A nanobody against an alphaproteobacterial DUF192 domain

The starting design is a 125-residue nanobody (VHH) set against a DUF192 domain-containing protein from Alphaproteobacteria. All structures and binding effects here are computed, and none has been measured.

Target: MLSVVGGLLLAVSTPQPLQAQGAPKFPTDSLTIVAAPDERHTFTVEVARTEDQRAWGLMYRRELARDHGMLFVYPRVRRVAMWMKNTFISLDMLFIGPDGRIRRIHRDAEPESRASIRSGKPVKAVLEVRAGTAARLGLEPGDRVRHPVFGGGG

Starting nanobody: QVQLVESGGGSVQAGGSLRLSCAASGQILLAFAMGWFRQAPGKEREGVAALFVGDGETYYADSVKGRFTVSLDNAKNTVYLQMNSLKPEDTALYYCAARFTQYELNLDPDDYSYWGQGTQVTVSA

In silico complex, binder last:
Amino acid sequence: MLSVVGGLLLAVSTPQPLQAQGAPKFPTDSLTIVAAPDERHTFTVEVARTEDQRAWGLMYRRELARDHGMLFVYPRVRRVAMWMKNTFISLDMLFIGPDGRIRRIHRDAEPESRASIRSGKPVKAVLEVRAGTAARLGLEPGDRVRHPVFGGGG
Amino acid sequence: QVQLVESGGGSVQAGGSLRLSCAASGQILLAFAMGWFRQAPGKEREGVAALFVGDGETYYADSVKGRFTVSLDNAKNTVYLQMNSLKPEDTALYYCAARFTQYELNLDPDDYSYWGQGTQVTVSA
């Protein structure tokens, strides 16, 4: 269990951010969102593939750049439910099928809400990005997300 | 490291009630769902009830709907199973379980990663 990540153990001055030692490391990668009419937008994403990475997600983050996000990848294609527990920034959630097509978009998820936000349909991944991204890019269900987890390059 | 400790089991006559508790500790705060399962002698473990930790949405096996209620006390990290109108068929060892994966709520024991040691419930005819 370790993520004693990156060197941080440190520092405990009065109870601290021991949360840093609970946070896993997230590999980074790029992906492309293809919006109509064929507009391509490149994002830098952290990838959550393990159970611990997915459970932690973007908890405790205070900012997220407009071209950054987190891609949650599931080992099986099934319906999922997300929440905003301990998540301080508002997010858009893109629920993506194994073919890379967006199946549902949830906009402006409320910070710290524990309500379930459901995919509604089976998905391979969920992409979380800064709230407002879907509106800014004009994203709709059916638009494509390109990344090796969806088969097109991997 | 997640620990789940069940309590509240015992013997009761048919028609009676029991309330099981499952105290959770360790990194259980990252759990997305909690559930109750049971195993009668000679049978496979089966799902009884589950809930999402966040909003309290619940899911029940058909055999217990209307008789059992699962609930969560977030302040105490404790999940309860209120069992009413008990029948001899409810006799089993009852287990509390936790799941971190964000799949939709279900009673498939293979989706649950952490398990308690169980508490015995015996219902006499």

Numbering is sequential along each chain rather than following an antibody scheme. The binder's CDR1 lays Leu30 on the target's helical Ala55 and Trp56 and nearby Met59, and Phe32 on Ala81 and Trp83. CDR2 adds hydrophobic contact there, with polar links to Ser116 and Arg118. CDR3 runs from the target's Glu51 past Tyr74 to an arginine-rich loop, pairing backbones with Arg79 and Ala81.

Mutations are always in the binder, and the residues they contact are the target's. Each round is compared with the reference, the best design so far, initially this one.

1. Q102K/D111W changes CDR3. Gln102 hydrogen-bonds to Tyr74 and the backbones of Arg54 and Ala81, and Asp111 forms salt bridges with Arg76 and Arg78. Introducing the pair sharply lowers predicted affinity, and it is dropped. No reliable pose emerges. Adding positive charge near Arg54 while removing an acid from the arginines could be costly, but the effects cannot be separated.

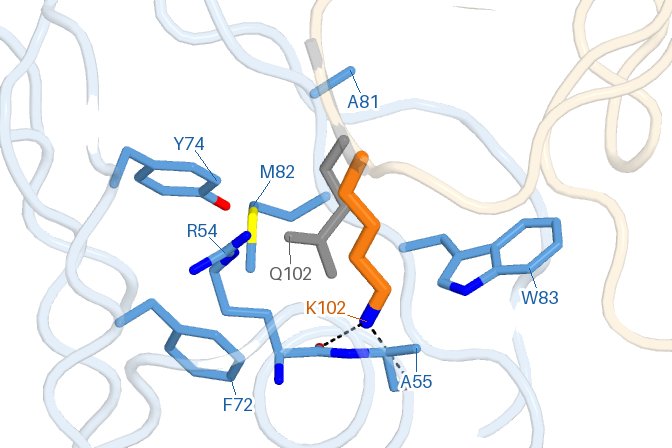
Q102K near the target's Arg54, Tyr74 and Ala81, with the old side chain gray, the new one orange and target residues blue. Here and below, any dashes link polar atoms that lie close in one sampled model; the text goes by what most predictions agree on, which may be fewer bonds.

2. F32G/D111L removes the CDR1 ring that lies against Ala81 and Trp83, along with the Asp111 charge. Here predicted binding falls steeply, and the reference stands. Again the binder cannot be placed with confidence. Glycine plausibly leaves a hydrophobic gap and loosens the loop, though either mutation could contribute.

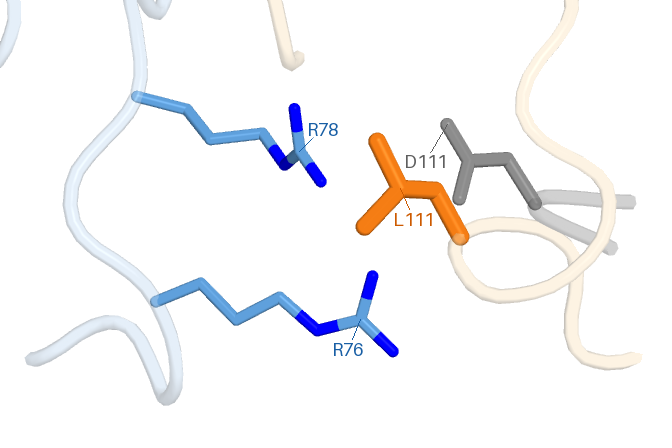
D111L beside the target's Arg76 and Arg78.

3. F100L/D111L pairs the same replacement of the salt-bridging aspartate with a change at CDR3's Phe100, which rests on Glu51. The computed change in binding is negligible, and neither is kept. Leu100 reaches Ala55 and makes a backbone hydrogen bond to Glu51, while Leu111 lies along both arginines. The salt bridges are evidently dispensable in this setting, which points toward F32G as the larger problem in round 2.

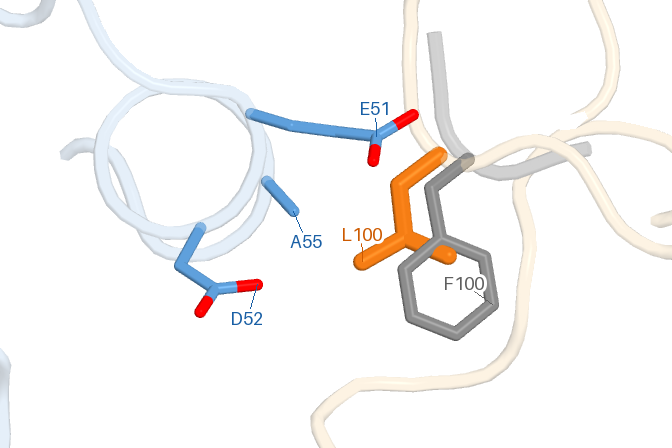
F100L beside the target's Glu51, Asp52 and Ala55.

4. Q102N/Y103L shortens the amide that reaches Arg54, Tyr74 and Met82, and replaces a ring lying against Tyr74, Arg78 and Val80. Once both are in the sequence, predicted affinity is about the same, so the reference stays. The pose shifts: Asn102 keeps Tyr74 contact and backbone pairing with Ala81, while Leu103 retains only Arg78. New contacts from the binder's Asp55 and Glu104 may offset the losses.

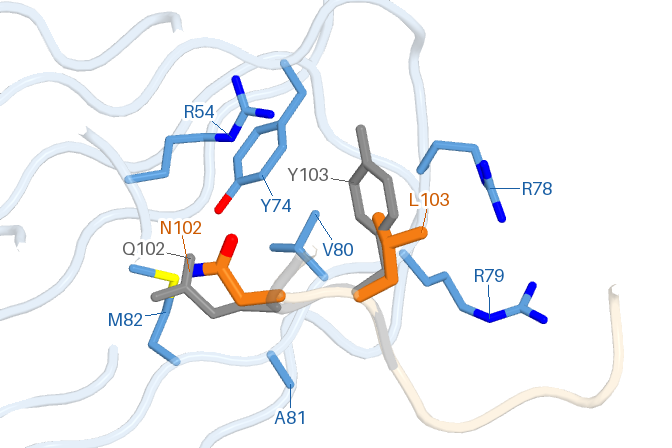
Q102N/Y103L near the target's Tyr74, Arg78 and Ala81, with the old binder laid onto the new pose.

5. L30V/Y103K trims the leucine on Ala55, Trp56 and Met59, and puts lysine in place of the tyrosine beside Tyr74 and Arg78. Under this variant, the modelled interaction is strongly disfavoured, and it is discarded. There is no dependable pose to inspect. Valine may fall short of the helix, and lysine may be repelled by the arginines.

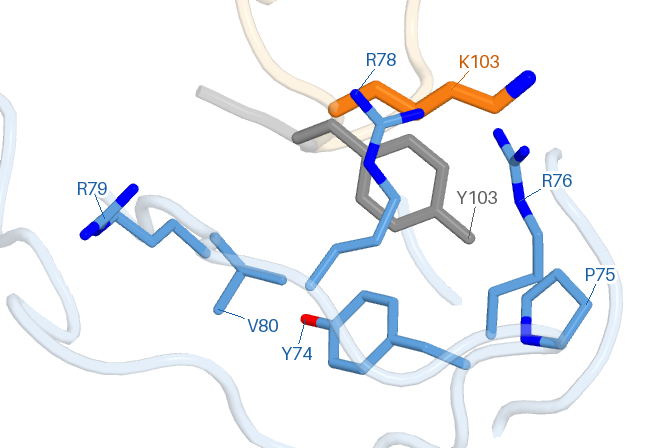
Y103K among the target's Tyr74, Arg76, Arg78 and Val80.

6. F100Y/Y103E adds a hydroxyl to the ring on Glu51 and swaps the ring between Tyr74 and Arg78 for an acid. Introducing them lowers predicted affinity, leaving the reference unchanged. Tyr100 makes contacts much like leucine's in round 3, but Glu103 only grazes Arg78, Arg79 and Val80. Lost packing at 103 is the likelier cause, and a complementary charge apparently does not replace it.

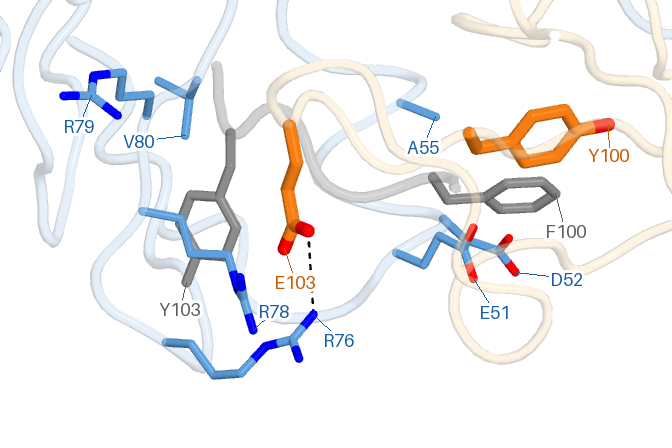
Y103E/F100Y with the target's Glu51, Ala55, Arg78 and Val80.

7. F32M/N106D changes the ring on Ala81 and Trp83 and a CDR3 asparagine that just brushes Arg78. Here predicted binding holds steady, and neither is adopted. Met32 keeps both partners and adds Met82, suggesting that hydrophobic bulk can serve without a ring. Asp106 gains a salt bridge to Arg78, while the binder's Tyr103 loses its hydrogen bond to the Arg76 backbone.

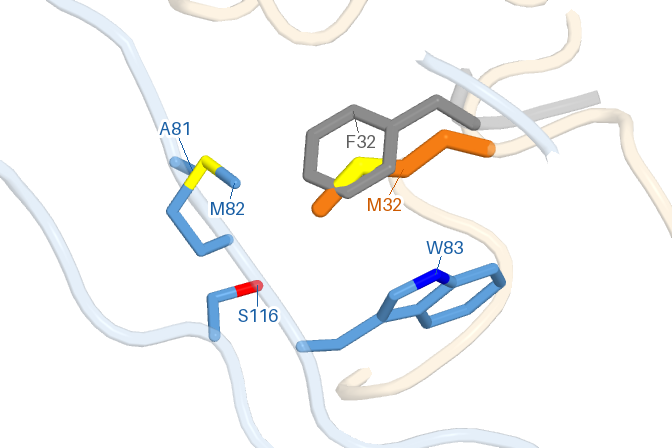
F32M against the target's Ala81, Met82 and Trp83.

8. T101R/D111I replaces a CDR3 threonine in slight contact with Glu51 and Arg54, plus the aspartate bridging Arg76 and Arg78. The computed change is a large decrease in binding, and the pair is set aside. No credible pose is found. Since leucine was tolerated at 111, suspicion falls on a long cation beside Arg54, although isoleucine may behave differently.

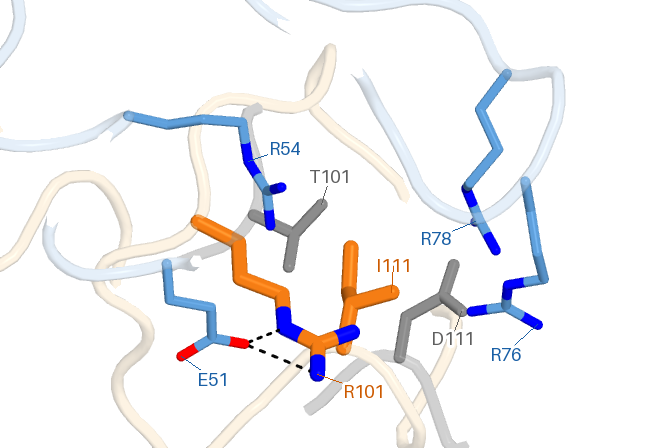
T101R/D111I near the target's Glu51, Arg54, Arg76 and Arg78.

9. F100L/Q102N combines two mutations already seen, at the ring on Glu51 and the glutamine spanning Arg54, Tyr74 and Ala81. Once both are in, predicted affinity is higher, and this becomes the reference. Leu100 touches Glu51 and Ala55. Asn102 gives up Arg54 and Met82, but keeps the Tyr74 hydrogen bond and adds one to the Ala81 backbone. The shorter amide probably fastens the paired backbones, a benefit that Y103L may have masked in round 4.

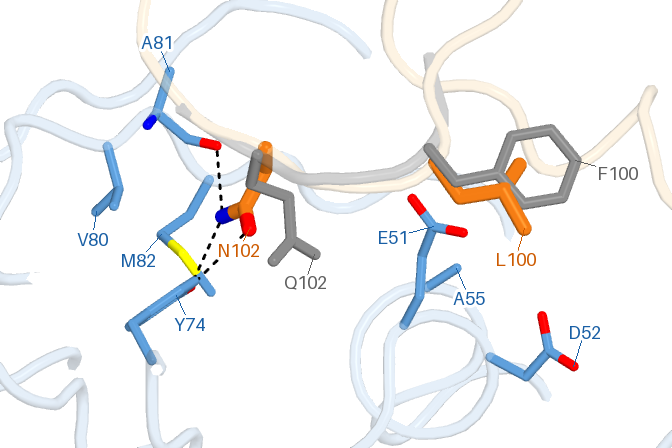
Q102N/F100L with the target's Glu51, Ala55, Tyr74 and Ala81.

10. G54I/S113Q enlarges a CDR2 glycine that skims Trp83 and Arg114, and a CDR3 serine hydrogen-bonded to Glu51. Under this variant, the predicted interaction is disfavoured, and the reference holds. Ile54 gains contact with Trp83, Lys85 and the Arg114 backbone, but the pose shifts, the binder's Val53 leaves Trp83, and Gln113 loses the hydrogen bond. Both sites may be better served by small residues.

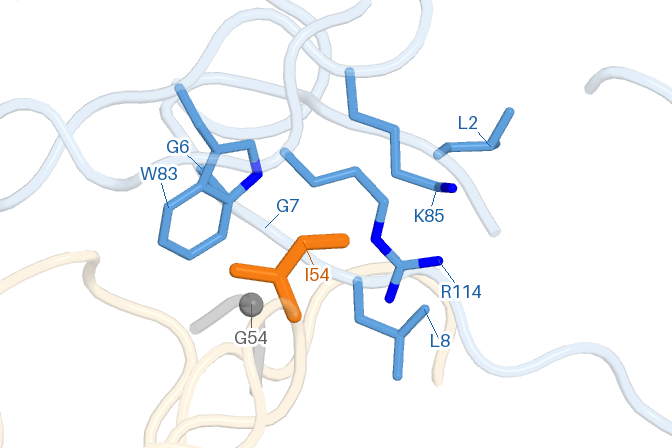
G54I near the target's Trp83, Lys85 and Arg114.

11. E104I/N106L makes two CDR3 positions hydrophobic. In this reference Glu104 pairs backbones with Arg79 and forms a salt bridge to Arg118, while Asn106 hardly reaches Arg78. Introducing the pair leaves predicted affinity about level, and it is not retained. Ile104 preserves the backbone pairing and lies along Arg79, Val80 and Ala81, and Leu106 makes no lasting contact. Packing seems able to stand in for charge at 104.

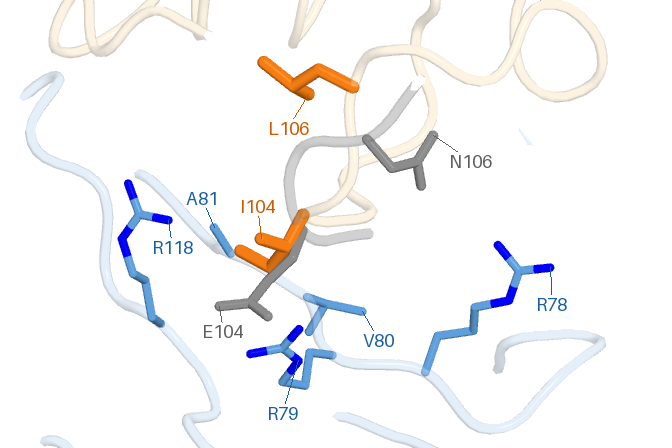
E104I/N106L near the target's Arg78, Arg79, Val80 and Arg118.

12. L29H/L100F changes a CDR1 leucine whose backbone bonds to Lys85, and restores phenylalanine against Glu51 and Ala55. Here computed binding stays about the same, so the reference keeps both leucines. His29 maintains the backbone bond, and Phe100 touches the same partners as leucine. This hints that Asn102 supplied more of the gain in round 9, though His29 prevents a clean comparison.

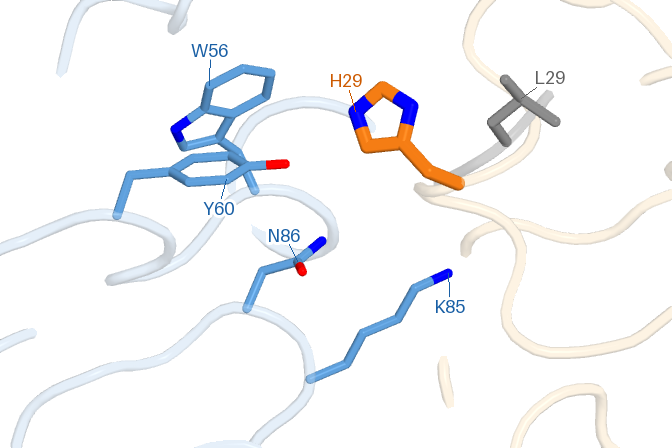
L29H near the target's Trp56, Tyr60, Lys85 and Asn86.

13. L30F/F52G enlarges the leucine against Leu18, Ala55, Trp56 and Met59, and removes a CDR2 ring from Ala81. The predicted change in binding is a decrease, and both are dropped. In a shifted pose, Phe30 leaves its patch for Leu2, Gly52 has no stable contact, and the binder's Leu29 loses its bond to Lys85. A poor fit at 30 and a gap at 52 are both plausible causes.

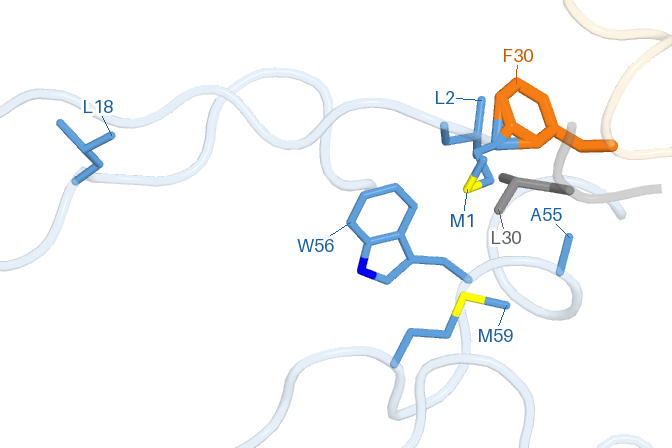
L30F with the target's Leu2, Ala55, Trp56 and Met59.

14. R99T/T101S replaces a CDR3 arginine with no steady target contact and a threonine now hydrogen-bonded to Glu51. Once these are in, predicted affinity is higher, giving a new reference. Ser101 bonds to Glu51 through both side chain and backbone, and Thr99 barely reaches it. The smaller residues may let the loop settle against the helix, or shedding a positive charge may suit this basic site.

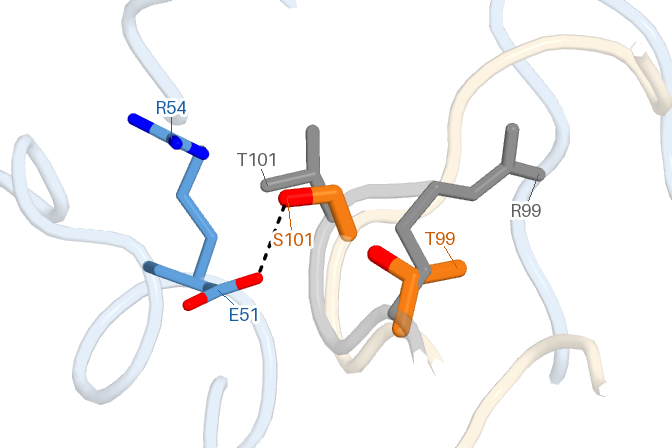
T101S/R99T beside the target's Glu51 and Arg54.

15. F32P/E104P puts prolines in place of the ring on Ala81 and Trp83 and the glutamate paired with Arg79. Under this variant, the modelled interaction is heavily disfavoured, and it goes no further. Pro32 retains only Trp83, and Pro104 touches Arg79 and Val80 without the backbone bond or salt bridge. Proline lacks an amide hydrogen, so broken pairing, which isoleucine avoided, is a likely cause, alongside reduced packing at 32.

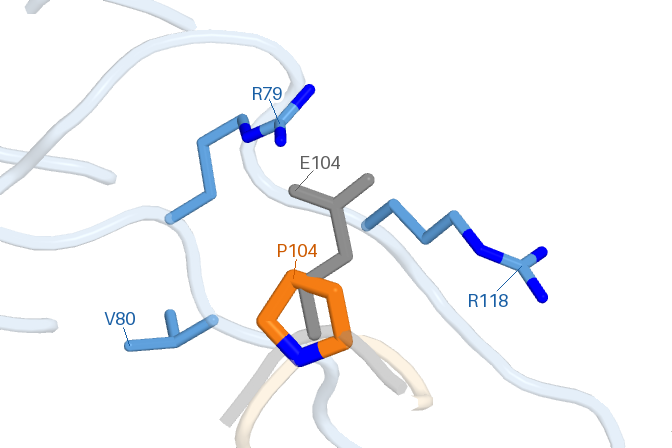
E104P beside the target's Arg79, Val80 and Arg118.

16. L29N/S101D changes the leucine that touches and backbone-bonds to Lys85, and the serine bonded to Glu51. Introducing both keeps predicted affinity roughly where it was, and the reference remains. Asn29 preserves the backbone bond. Asp101 gains a salt bridge with Arg54 but sits close to the like-charged Glu51, so attraction and repulsion may cancel.

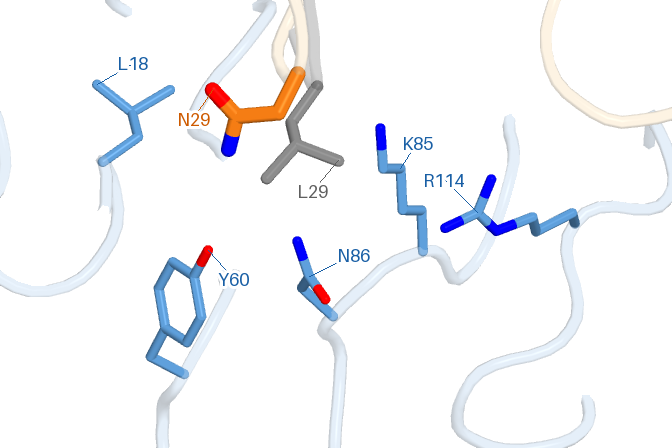
L29N near the target's Tyr60, Lys85 and Asn86.

17. L29F/A31I enlarges two CDR1 residues, the leucine at Lys85 and an alanine that grazes Trp83. Here predicted binding rises, and both are carried forward. Phe29 keeps the backbone bond and reaches Trp56 and Met59, while Ile31 still only grazes Trp83. The binder's Leu100 also regains contact with Ala55, though its Asp55 loses a bond to the Ser116 backbone. Wider coverage of the hydrophobic patch by Phe29 is the likeliest explanation, but it is not tested alone.

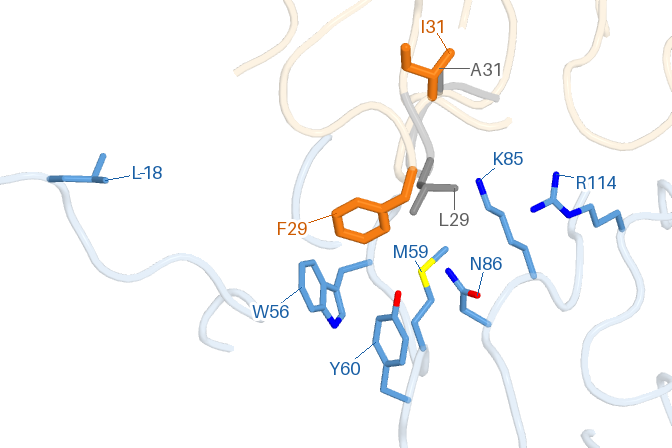
L29F/A31I near the target's Trp56, Met59 and Lys85.

The best design overall carries L29F/A31I/R99T/F100L/T101S/Q102N. It has a confidently modelled interface and is predicted to bind far better than the start.

Final nanobody: QVQLVESGGGSVQAGGSLRLSCAASGQIFLIFAMGWFRQAPGKEREGVAALFVGDGETYYADSVKGRFTVSLDNAKNTVYLQMNSLKPEDTALYYCAATLSNYELNLDPDDYSYWGQGTQVTVSA

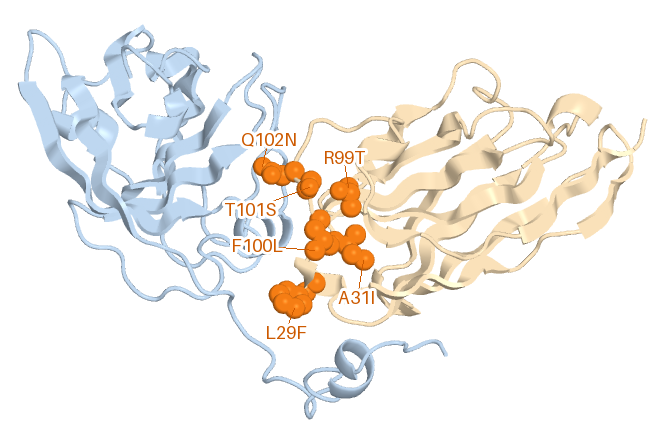
The final complex, with the target pale blue, the binder pale orange and side chains that differ from the start as orange spheres.

The predictions favour a binder that covers the target's hydrophobic patches and pairs with its exposed backbone. Phenylalanine at binder position 29 and leucine at 30 suit Trp56 and Met59, while bulky hydrophobic residues at 32 and 52 cover the surface around Trp83. In CDR3, they favour leucine or phenylalanine at 100 against the helix, serines at 101 and 113 for Glu51, asparagine at 102 for Tyr74 and Ala81, and tyrosine at 103 between Tyr74 and Arg78. Position 104 appears to need a backbone free to bond with Arg79, with either an acidic or a hydrophobic side chain. Acids complement the arginines, but individual salt bridges look replaceable.

Because every mutation came with a partner, the warnings are inferences. The predictions argue against positive charge at 101 to 103, an acid at 103, proline at 32 or 104, glycine at 32 or 52, resizing Leu30, and added bulk at 54 and 113.